# A nanobody on the helices and strands of a DUF190 protein

The surface this nanobody covers is a largely hydrophobic patch where helices meet strands in a bacterial DUF190 domain-containing protein. All structures and outcomes here come from computation, and none has been measured at the bench.

Target sequence: MDVYHIWCDLQLGSSDVEFADAVRAYLGRLAEDGRIAGHRLTRRKLGLGPRTLGEFQIEIDVEELAQLDRAFGEVSRREAPIESLHHAVNRHAARVEFALYRDFPDPGRVRGSERF

Starting nanobody: QVQLQESGGGLVQAGGSLRLSCAASGSSSIFNLMGWYRQAPGKQRELVAHSSNDGGTDYADSVKGRFTISRDNAKNTVYLQMNSLKPEDTAVYYCNALLIRSMFDIHLYWGQGTQVTVSS

Predicted starting complex, target first:
């Protein structure tokens, strides 16, 4: 499983609960349609963490890199409900950073096969 | 429109070297990821190497120590130096590039491929 991580702040004057509702509606619909494997939204706790990362983090699970392209390419092809949900998230976000991670251990790391 | 153009493929003797290049046109943006896949006849397309825009690299186990990826962000070009070539490296080599313009604006581009043939 690959994980696409997004960090962002909210635009000045944006509602945090409206942002969370928009994220859930958008990514929930993509997951329901089988376009992504999972999603999660988290928020910085107690101010702890590097200030170079945004206050909110979104995690998006995909099977492979090409799934990200297909999921967001198909969404942007003017499917009315999905395009509106996409816009509802994007209008709140500022200072966006992203990274791609994969599951670890990967399938090649088999426990109990170590020899000394 | 973004277009990726590979060059540098050809026929080479086992133990030889080739250098592949892939130039991107149609975008002034620096790609987040550029890399190489290959597909041999009757096989699935497989990852060879990737290079991120901040200098990170990743290689398939079958090419580690023999192949080196590099990129020139000013030219939007990625290179694959292939040394100690073996007949099993024979394949069509495809360049790819990932562009993330915003958090939900993600594009993956592919080149048309360049043939590499390694003779015994």
């Amino acid at each position: 499983m690959d994980v696409y991580h997004i960090w962002c702040d909210l635009q000045l004057g944006s509602s945090d609960v409206e942002f969370a509702d928009a994220v859930r509606a958008y990514l929930g619909r993509l997951a329901e349609d089988g376009r992504i494997a999972g999603h999660r939204l988290t928020r910085r706790k107690l101010g702890l963490g590097p200030r170079t990362l945004g206050e909110f983090q979104i995690e998006i699970d995909v099977e492979e890199l090409a799934q990200l392209d297909r999921a967001f390419g198909e969404v942007s092809r003017r499917e009315a409900p999905i395009e509106s949900l996409h816009h509802a998230v994007n209008r709140h976000a500022a200072r966006v950073e992203f990274a791609l991670y994969r599951d670890f251990p990967d399938p090649g790391r088999v426990r109990g096969s170590e020899r000394f | 429109q973004v277009q990726l153009q590979e060059s540098g493929g050809g026929l080479v003797q086992a133990g030889g070297s080739l250098r592949l290049s892939c130039a991107a046109s149609g975008s002034s943006s620096i790609f987040n990821l550029m890399g190489w896949y290959r597909q041999a006849p009757g096989k699935q397309r497989e990852l060879v190497a990737h290079s991120s825009n901040d200098g990170g690299t990743d290689y398939a186990d079958s090419v580690k120590g023999r192949f080196t990826i590099s990129r020139d962000n000013a030219k939007n070009t990625v290179y694959l130096q292939m040394n100690s070539l073996k007949p099993e490296d024979t394949a069509v080599y495809y360049c790819n590039a990932l562009l993330i313009r915003s958090m939900f604006d993600i594009h993956l581009y592919w080149g048309q491929g360049t043939q590499v043939t390694v003779s015994s």

Numbering runs sequentially along each chain rather than following an antibody scheme. Edits always name binder residues, and each variant is built on and compared with the incumbent, the best design so far.

## G56R + L108F

Problem: G56 in CDR2 has no stable contact, while L108 in CDR3 lies against target L65, A66 and D69, with a backbone hydrogen bond to D69. What does G56R + L108F do?

Solution: The pair is predicted to be neutral and is not kept. F108 retains L65, A66 and the hydrogen bond but stops packing against D69, suggesting that this helix can accommodate a ring.

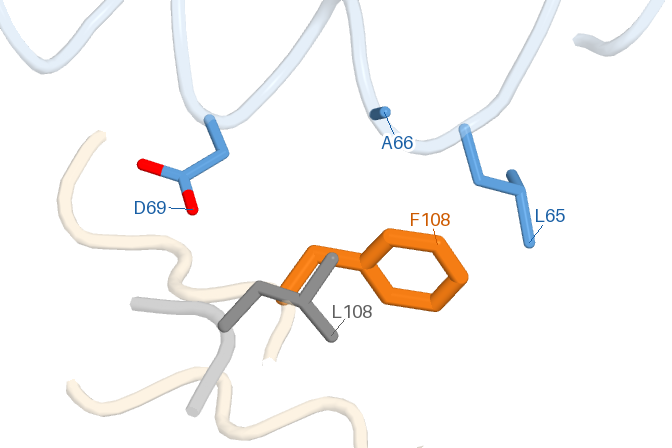
L108F beside target L65, A66 and D69, with the old side chain gray, the new one orange and target residues blue. Each close-up shows one of several predicted models, with close polar atoms joined by dashes; the text goes by what most predictions agree on, which may be fewer bonds.

## S102K + L108I

Problem: S102 in CDR3 grazes target Y4, and L108 covers target L65, A66 and D69. How does S102K + L108I fare?

Solution: It ranks worse. The pose shifts, K102 brushes target N90, and I108 loses A66 and the hydrogen bond. Either edit could be responsible.

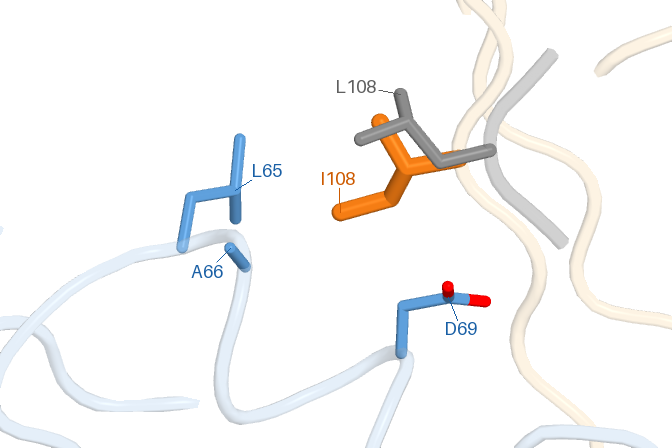
L108I beside target L65, A66 and D69.

## I106V + L108F

Problem: I106 in CDR3 touches target Y4, L68 and F72, and L108 meets target L65, A66 and D69. What if I106V + L108F shrinks one and enlarges the other?

Solution: The modelled interaction gets stronger, and both edits are kept. V106 has the same partners, while F108 holds L65, A66 and the hydrogen bond. The earlier neutral result with F108 hints that valine matters, but neither edit is isolated.

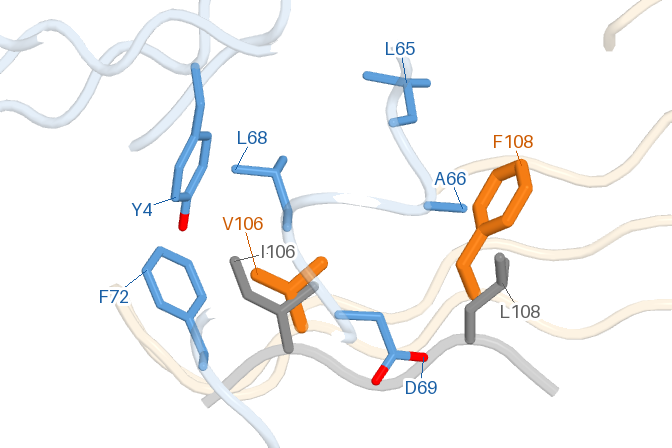
I106V + L108F among target Y4, L65, A66, L68, D69 and F72.

## F104Y

Problem: F104 in CDR3 sits in a pocket formed by target I6, Y26, I60, F72, H86 and V89. What does the added hydroxyl of F104Y do?

Solution: The variant ranks far worse, with no reliable pose. The mostly nonpolar pocket probably lacks room or a partner for the hydroxyl.

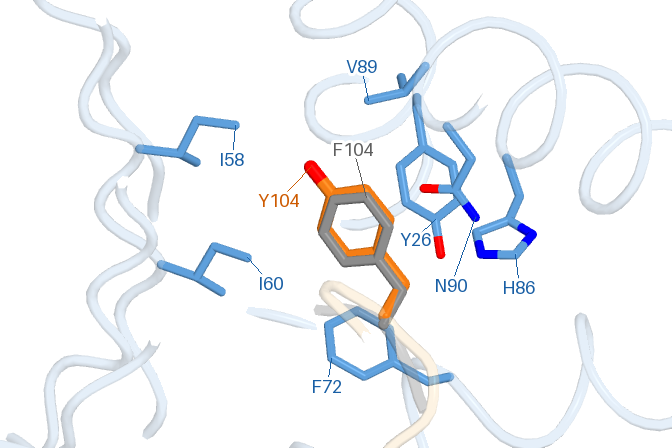
F104Y among target Y26, I60, F72, H86 and V89.

## M103Q

Problem: M103 in CDR3 contacts target I6, N90, A93 and V96, with a backbone hydrogen bond to target Y4. How does M103Q, similar in length but polar, compare?

Solution: A weaker binder is expected. Q103 keeps the backbone bond, I6 and V96, and hydrogen-bonds to N90, but loses A93. The new bond apparently cannot repay the cost of burying an amide.

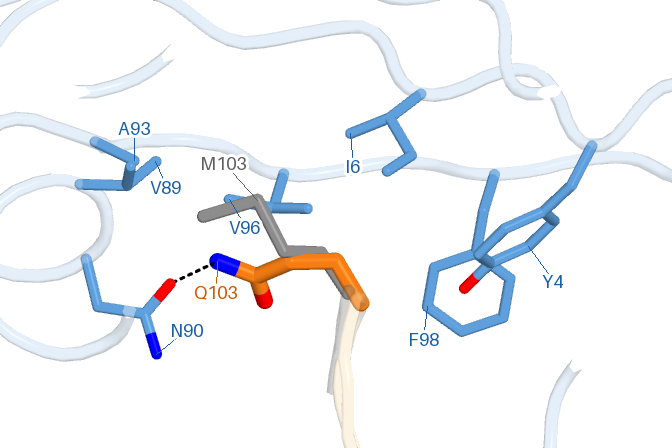
M103Q among target Y4, I6, N90, A93 and V96.

## F104W + V106N

Problem: F104 fills its pocket, and V106 touches target Y4, L68 and F72. What follows from F104W + V106N?

Solution: The pair is predicted to be strongly deleterious, and the binder cannot be placed with confidence. Tryptophan may be too bulky, asparagine too polar, or both.

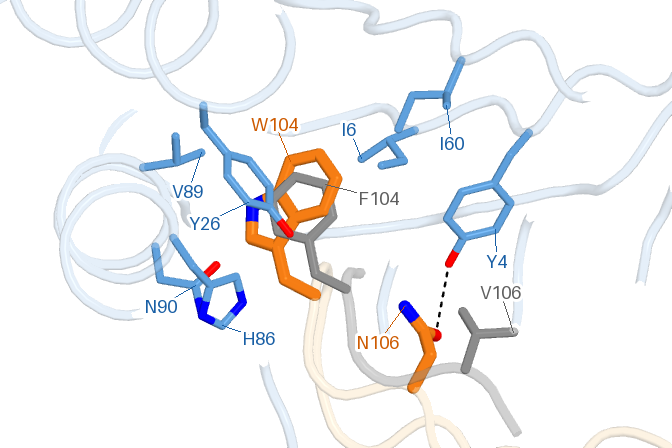
F104W + V106N among target Y4, I6, Y26, I60 and H86.

## S29R + F104L

Problem: S29 in CDR1 has no lasting contact, while F104 reaches strand residues I6 and I60 of the target. Where does S29R + F104L rank?

Solution: It ranks worse. R29 stays unengaged. L104 keeps target Y26, F72, H86 and V89 and adds a backbone hydrogen bond to H86, but loses I6 and I60. Elsewhere, binder D58 gains a salt bridge to target R102. Leucine may be too short to span the pocket, though it is not tested alone.

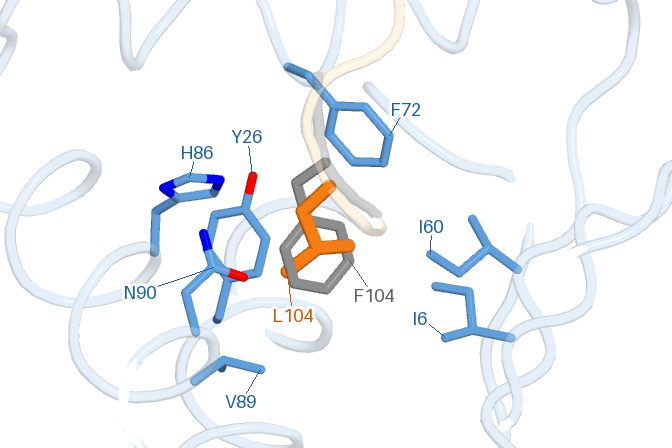
F104L among target I6, Y26, I60, F72 and H86.

## M103I

Problem: M103 lies among target I6, N90, A93 and V96. What happens with M103I, which stays hydrophobic?

Solution: The modelled interaction gets much weaker, and no dependable pose emerges. Shape seems to matter, since isoleucine branches near the backbone, whereas methionine is slender and flexible.

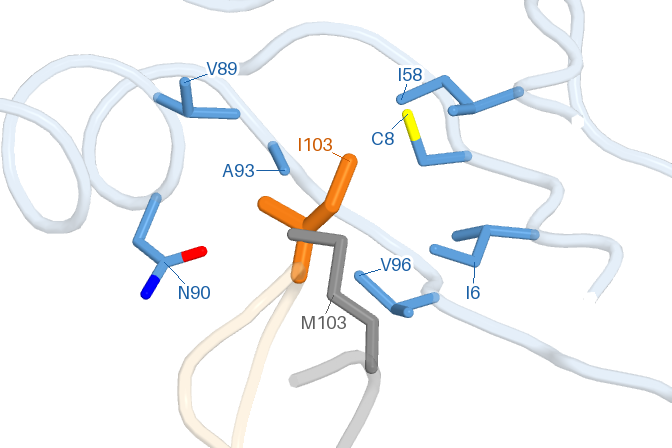
M103I among target I6, V89, N90, A93 and V96.

## L98I + F104Y

Problem: L98 in CDR3 only skims target L100, and F104 occupies the pocket. What comes of L98I + F104Y?

Solution: This is expected to be a much weaker binder, and its placement is uncertain. F104Y fares similarly alone, so it could account for the result.

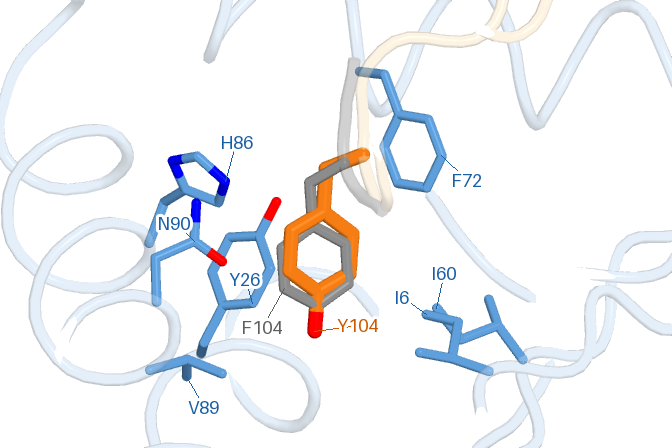
F104Y among target I6, Y26, I60, F72 and H86.

## R101P + F104L

Problem: R101 in CDR3 has no steady partner, while F104 spans the pocket from helices to strands. How does R101P + F104L do?

Solution: It ranks far worse and yields no trustworthy pose. Proline may distort the loop, compounding the loss of the ring.

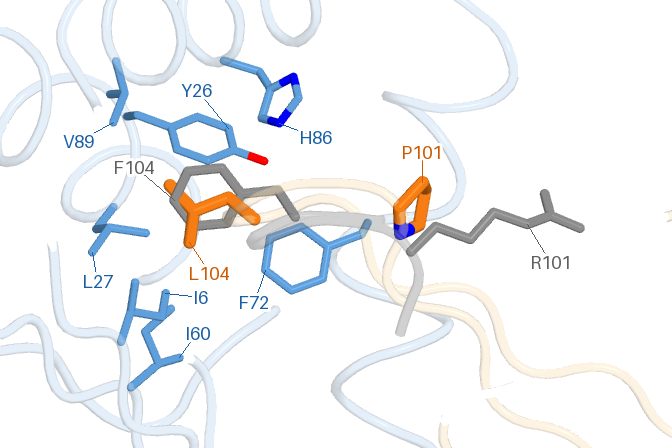
R101P + F104L with target I6, Y26, L27, I60 and F72.

## L98I

Problem: L98 makes only glancing contact with target L100. What does L98I do alone?

Solution: The edit is predicted to be deleterious. I98 has no stable contact, and binder I100 loses its packing against target Y4. Position 98 may therefore help shape the loop.

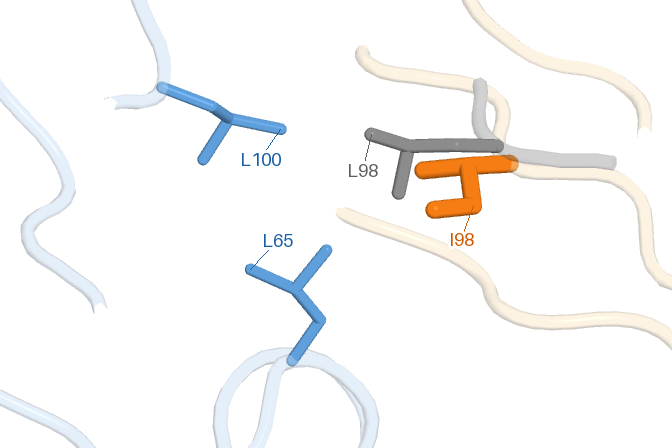
L98I near target L65 and L100.

## F104L + V106I

Problem: F104 in the pocket and V106 beside it both touch target F72. What happens when F104L + V106I shifts bulk between them?

Solution: A much weaker binder is expected, with no convincing pose. Isoleucine at 106 is compatible with the starting pose, so suspicion falls on leucine or the combination.

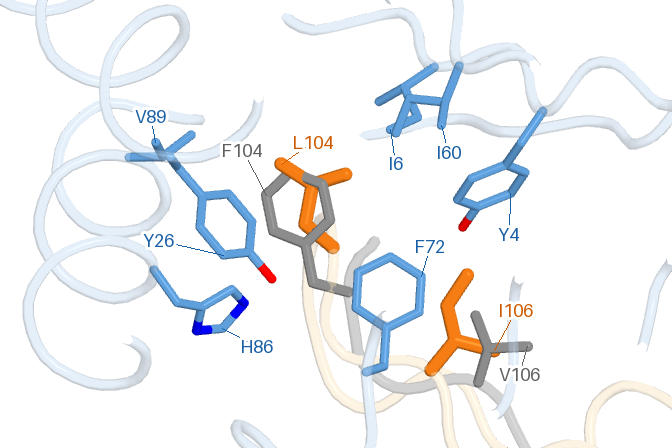
F104L + V106I among target Y4, I6, Y26, I60 and F72.

## N32R + F108I

Problem: N32 in CDR1 brushes target F98, and F108 rests on target L65 and A66. How does N32R + F108I compare?

Solution: The modelled interaction gets weaker. Binder R32 and M103 now pack against F98, but I108 loses A66 while keeping its hydrogen bond, and binder I100 loses target Y4. Poorer coverage of the helix may contribute, although the edits cannot be separated.

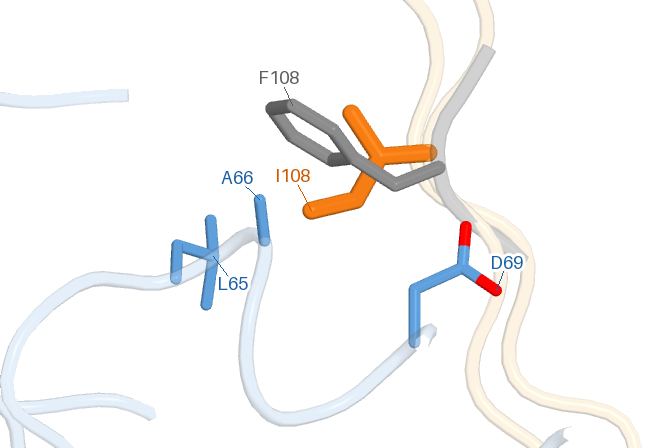
F108I beside target L65, A66 and D69.

## I100K

Problem: I100 in CDR3 lies against target Y4 and F98. What is the effect of I100K?

Solution: The variant ranks far worse, and its pose is unresolved. Lysine likely trades useful packing on these aromatic rings for a charge that is costly to bury.

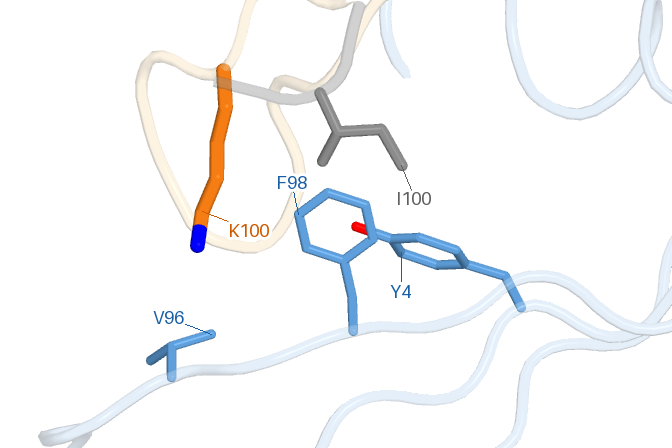
I100K near target Y4, V96 and F98.

## F31I + F108Y

Problem: F31 in CDR1 has no regular contact, and F108 covers target L65 and A66. What does F31I + F108Y bring?

Solution: The pair is predicted to be beneficial and joins the incumbent. I31 remains unengaged, while Y108 keeps those contacts and the backbone hydrogen bond and adds packing against target D69. Tyrosine plausibly suits this partly polar spot, though F31I may contribute indirectly.

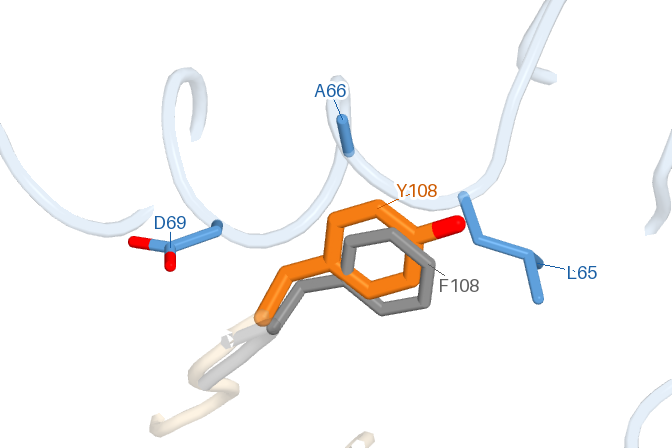
F108Y beside target L65, A66 and D69.

## D58S

Problem: D58 in CDR2 forms a salt bridge with target R102 in the incumbent. What happens when D58S removes the charge?

Solution: The variant ranks better and becomes the incumbent. S58 has no persistent contact, and binder M103 gains packing against target A93. The contacts do not clearly explain the gain, but an exposed salt bridge can be worth little, and removing it might let CDR3 settle.

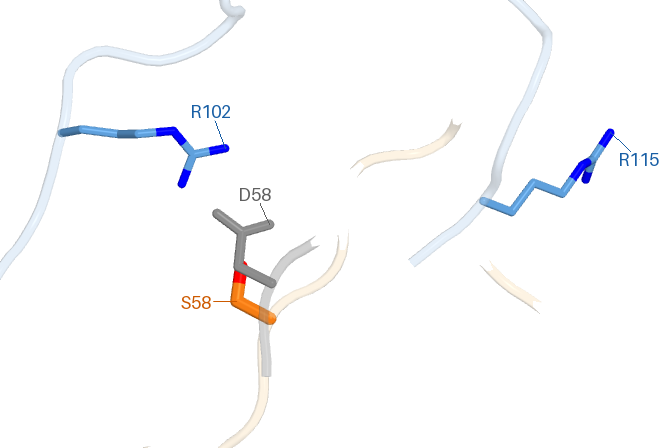
D58S near target R102 and R115.

## M103Q

Problem: M103 now touches target I6, V89, N90, A93, V96 and F98. How does M103Q fare in this setting?

Solution: It is predicted to be deleterious again. Q103 hydrogen-bonds to N90 but gives up V89, A93 and F98, and binder F104 loses target I60. Broad nonpolar packing appears to be worth more than the added bond.

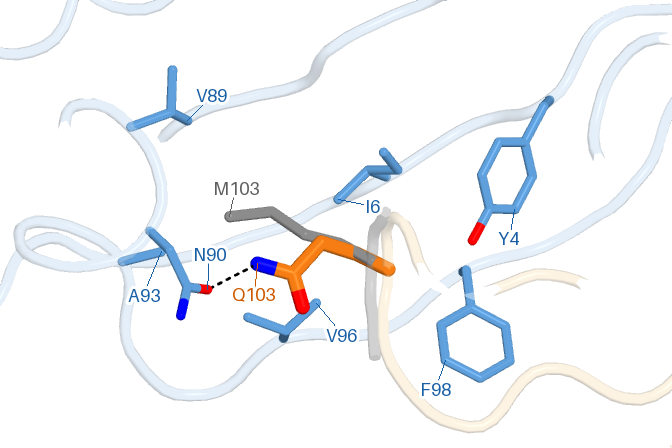
M103Q among target I6, V89, N90, A93, V96 and F98.

## F104R

Problem: F104 is surrounded by target I6, Y26, L27, I60, F72, H86 and V89. What does F104R do?

Solution: The modelled interaction gets much weaker, leaving no credible pose. Burying a charge among these mostly hydrophobic residues is the likely obstacle.

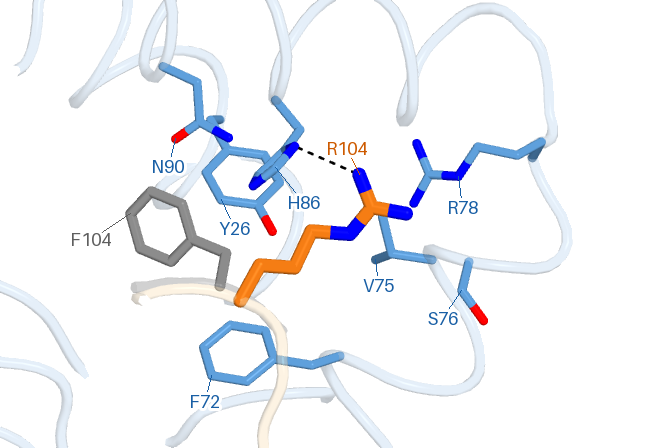
F104R near target Y26, F72, V75, S76, R78 and H86.

## What this target wants from a binder

The best design carries F31I + D58S + I106V + L108Y and ranks far better than the start, with a confidently predicted interface.

Final sequence: QVQLQESGGGLVQAGGSLRLSCAASGSSSIINLMGWYRQAPGKQRELVAHSSNDGGTSYADSVKGRFTISRDNAKNTVYLQMNSLKPEDTAVYYCNALLIRSMFDVHYYWGQGTQVTVSS

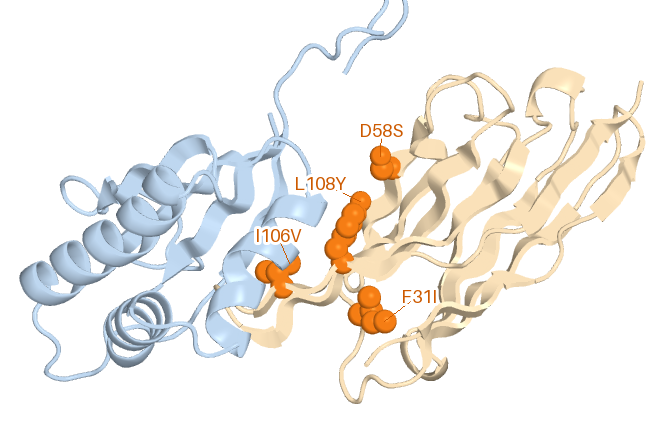
The whole final complex, with the target pale blue, the binder pale orange and side chains that differ from the start as orange spheres.

The predictions favor an interface carried by a hydrophobic CDR3. Binder F104 spans the pocket between helices and strands, while flexible, unbranched M103 spreads across the neighboring surface and makes a backbone hydrogen bond to target Y4. Binder I100 supplies nonpolar packing against target F98.

Alongside them, the predictions favor compact V106 against target Y4, L68 and F72, and aromatic Y108 along target L65, A66 and D69, although each arrives with a companion edit. Leucine is preferred to isoleucine at binder position 98, and serine to aspartate at 58. In the binder's framework, D61 forms a salt bridge with target R109 but lies near the like charge of target E114, and its value is untested.

The changes to avoid, by these predictions, are charge at binder position 100 or 104, an amide or early branching at 103, and a larger, smaller or hydroxylated side chain at 104. An extra hydrogen bond or salt bridge does not by itself promise stronger predicted binding.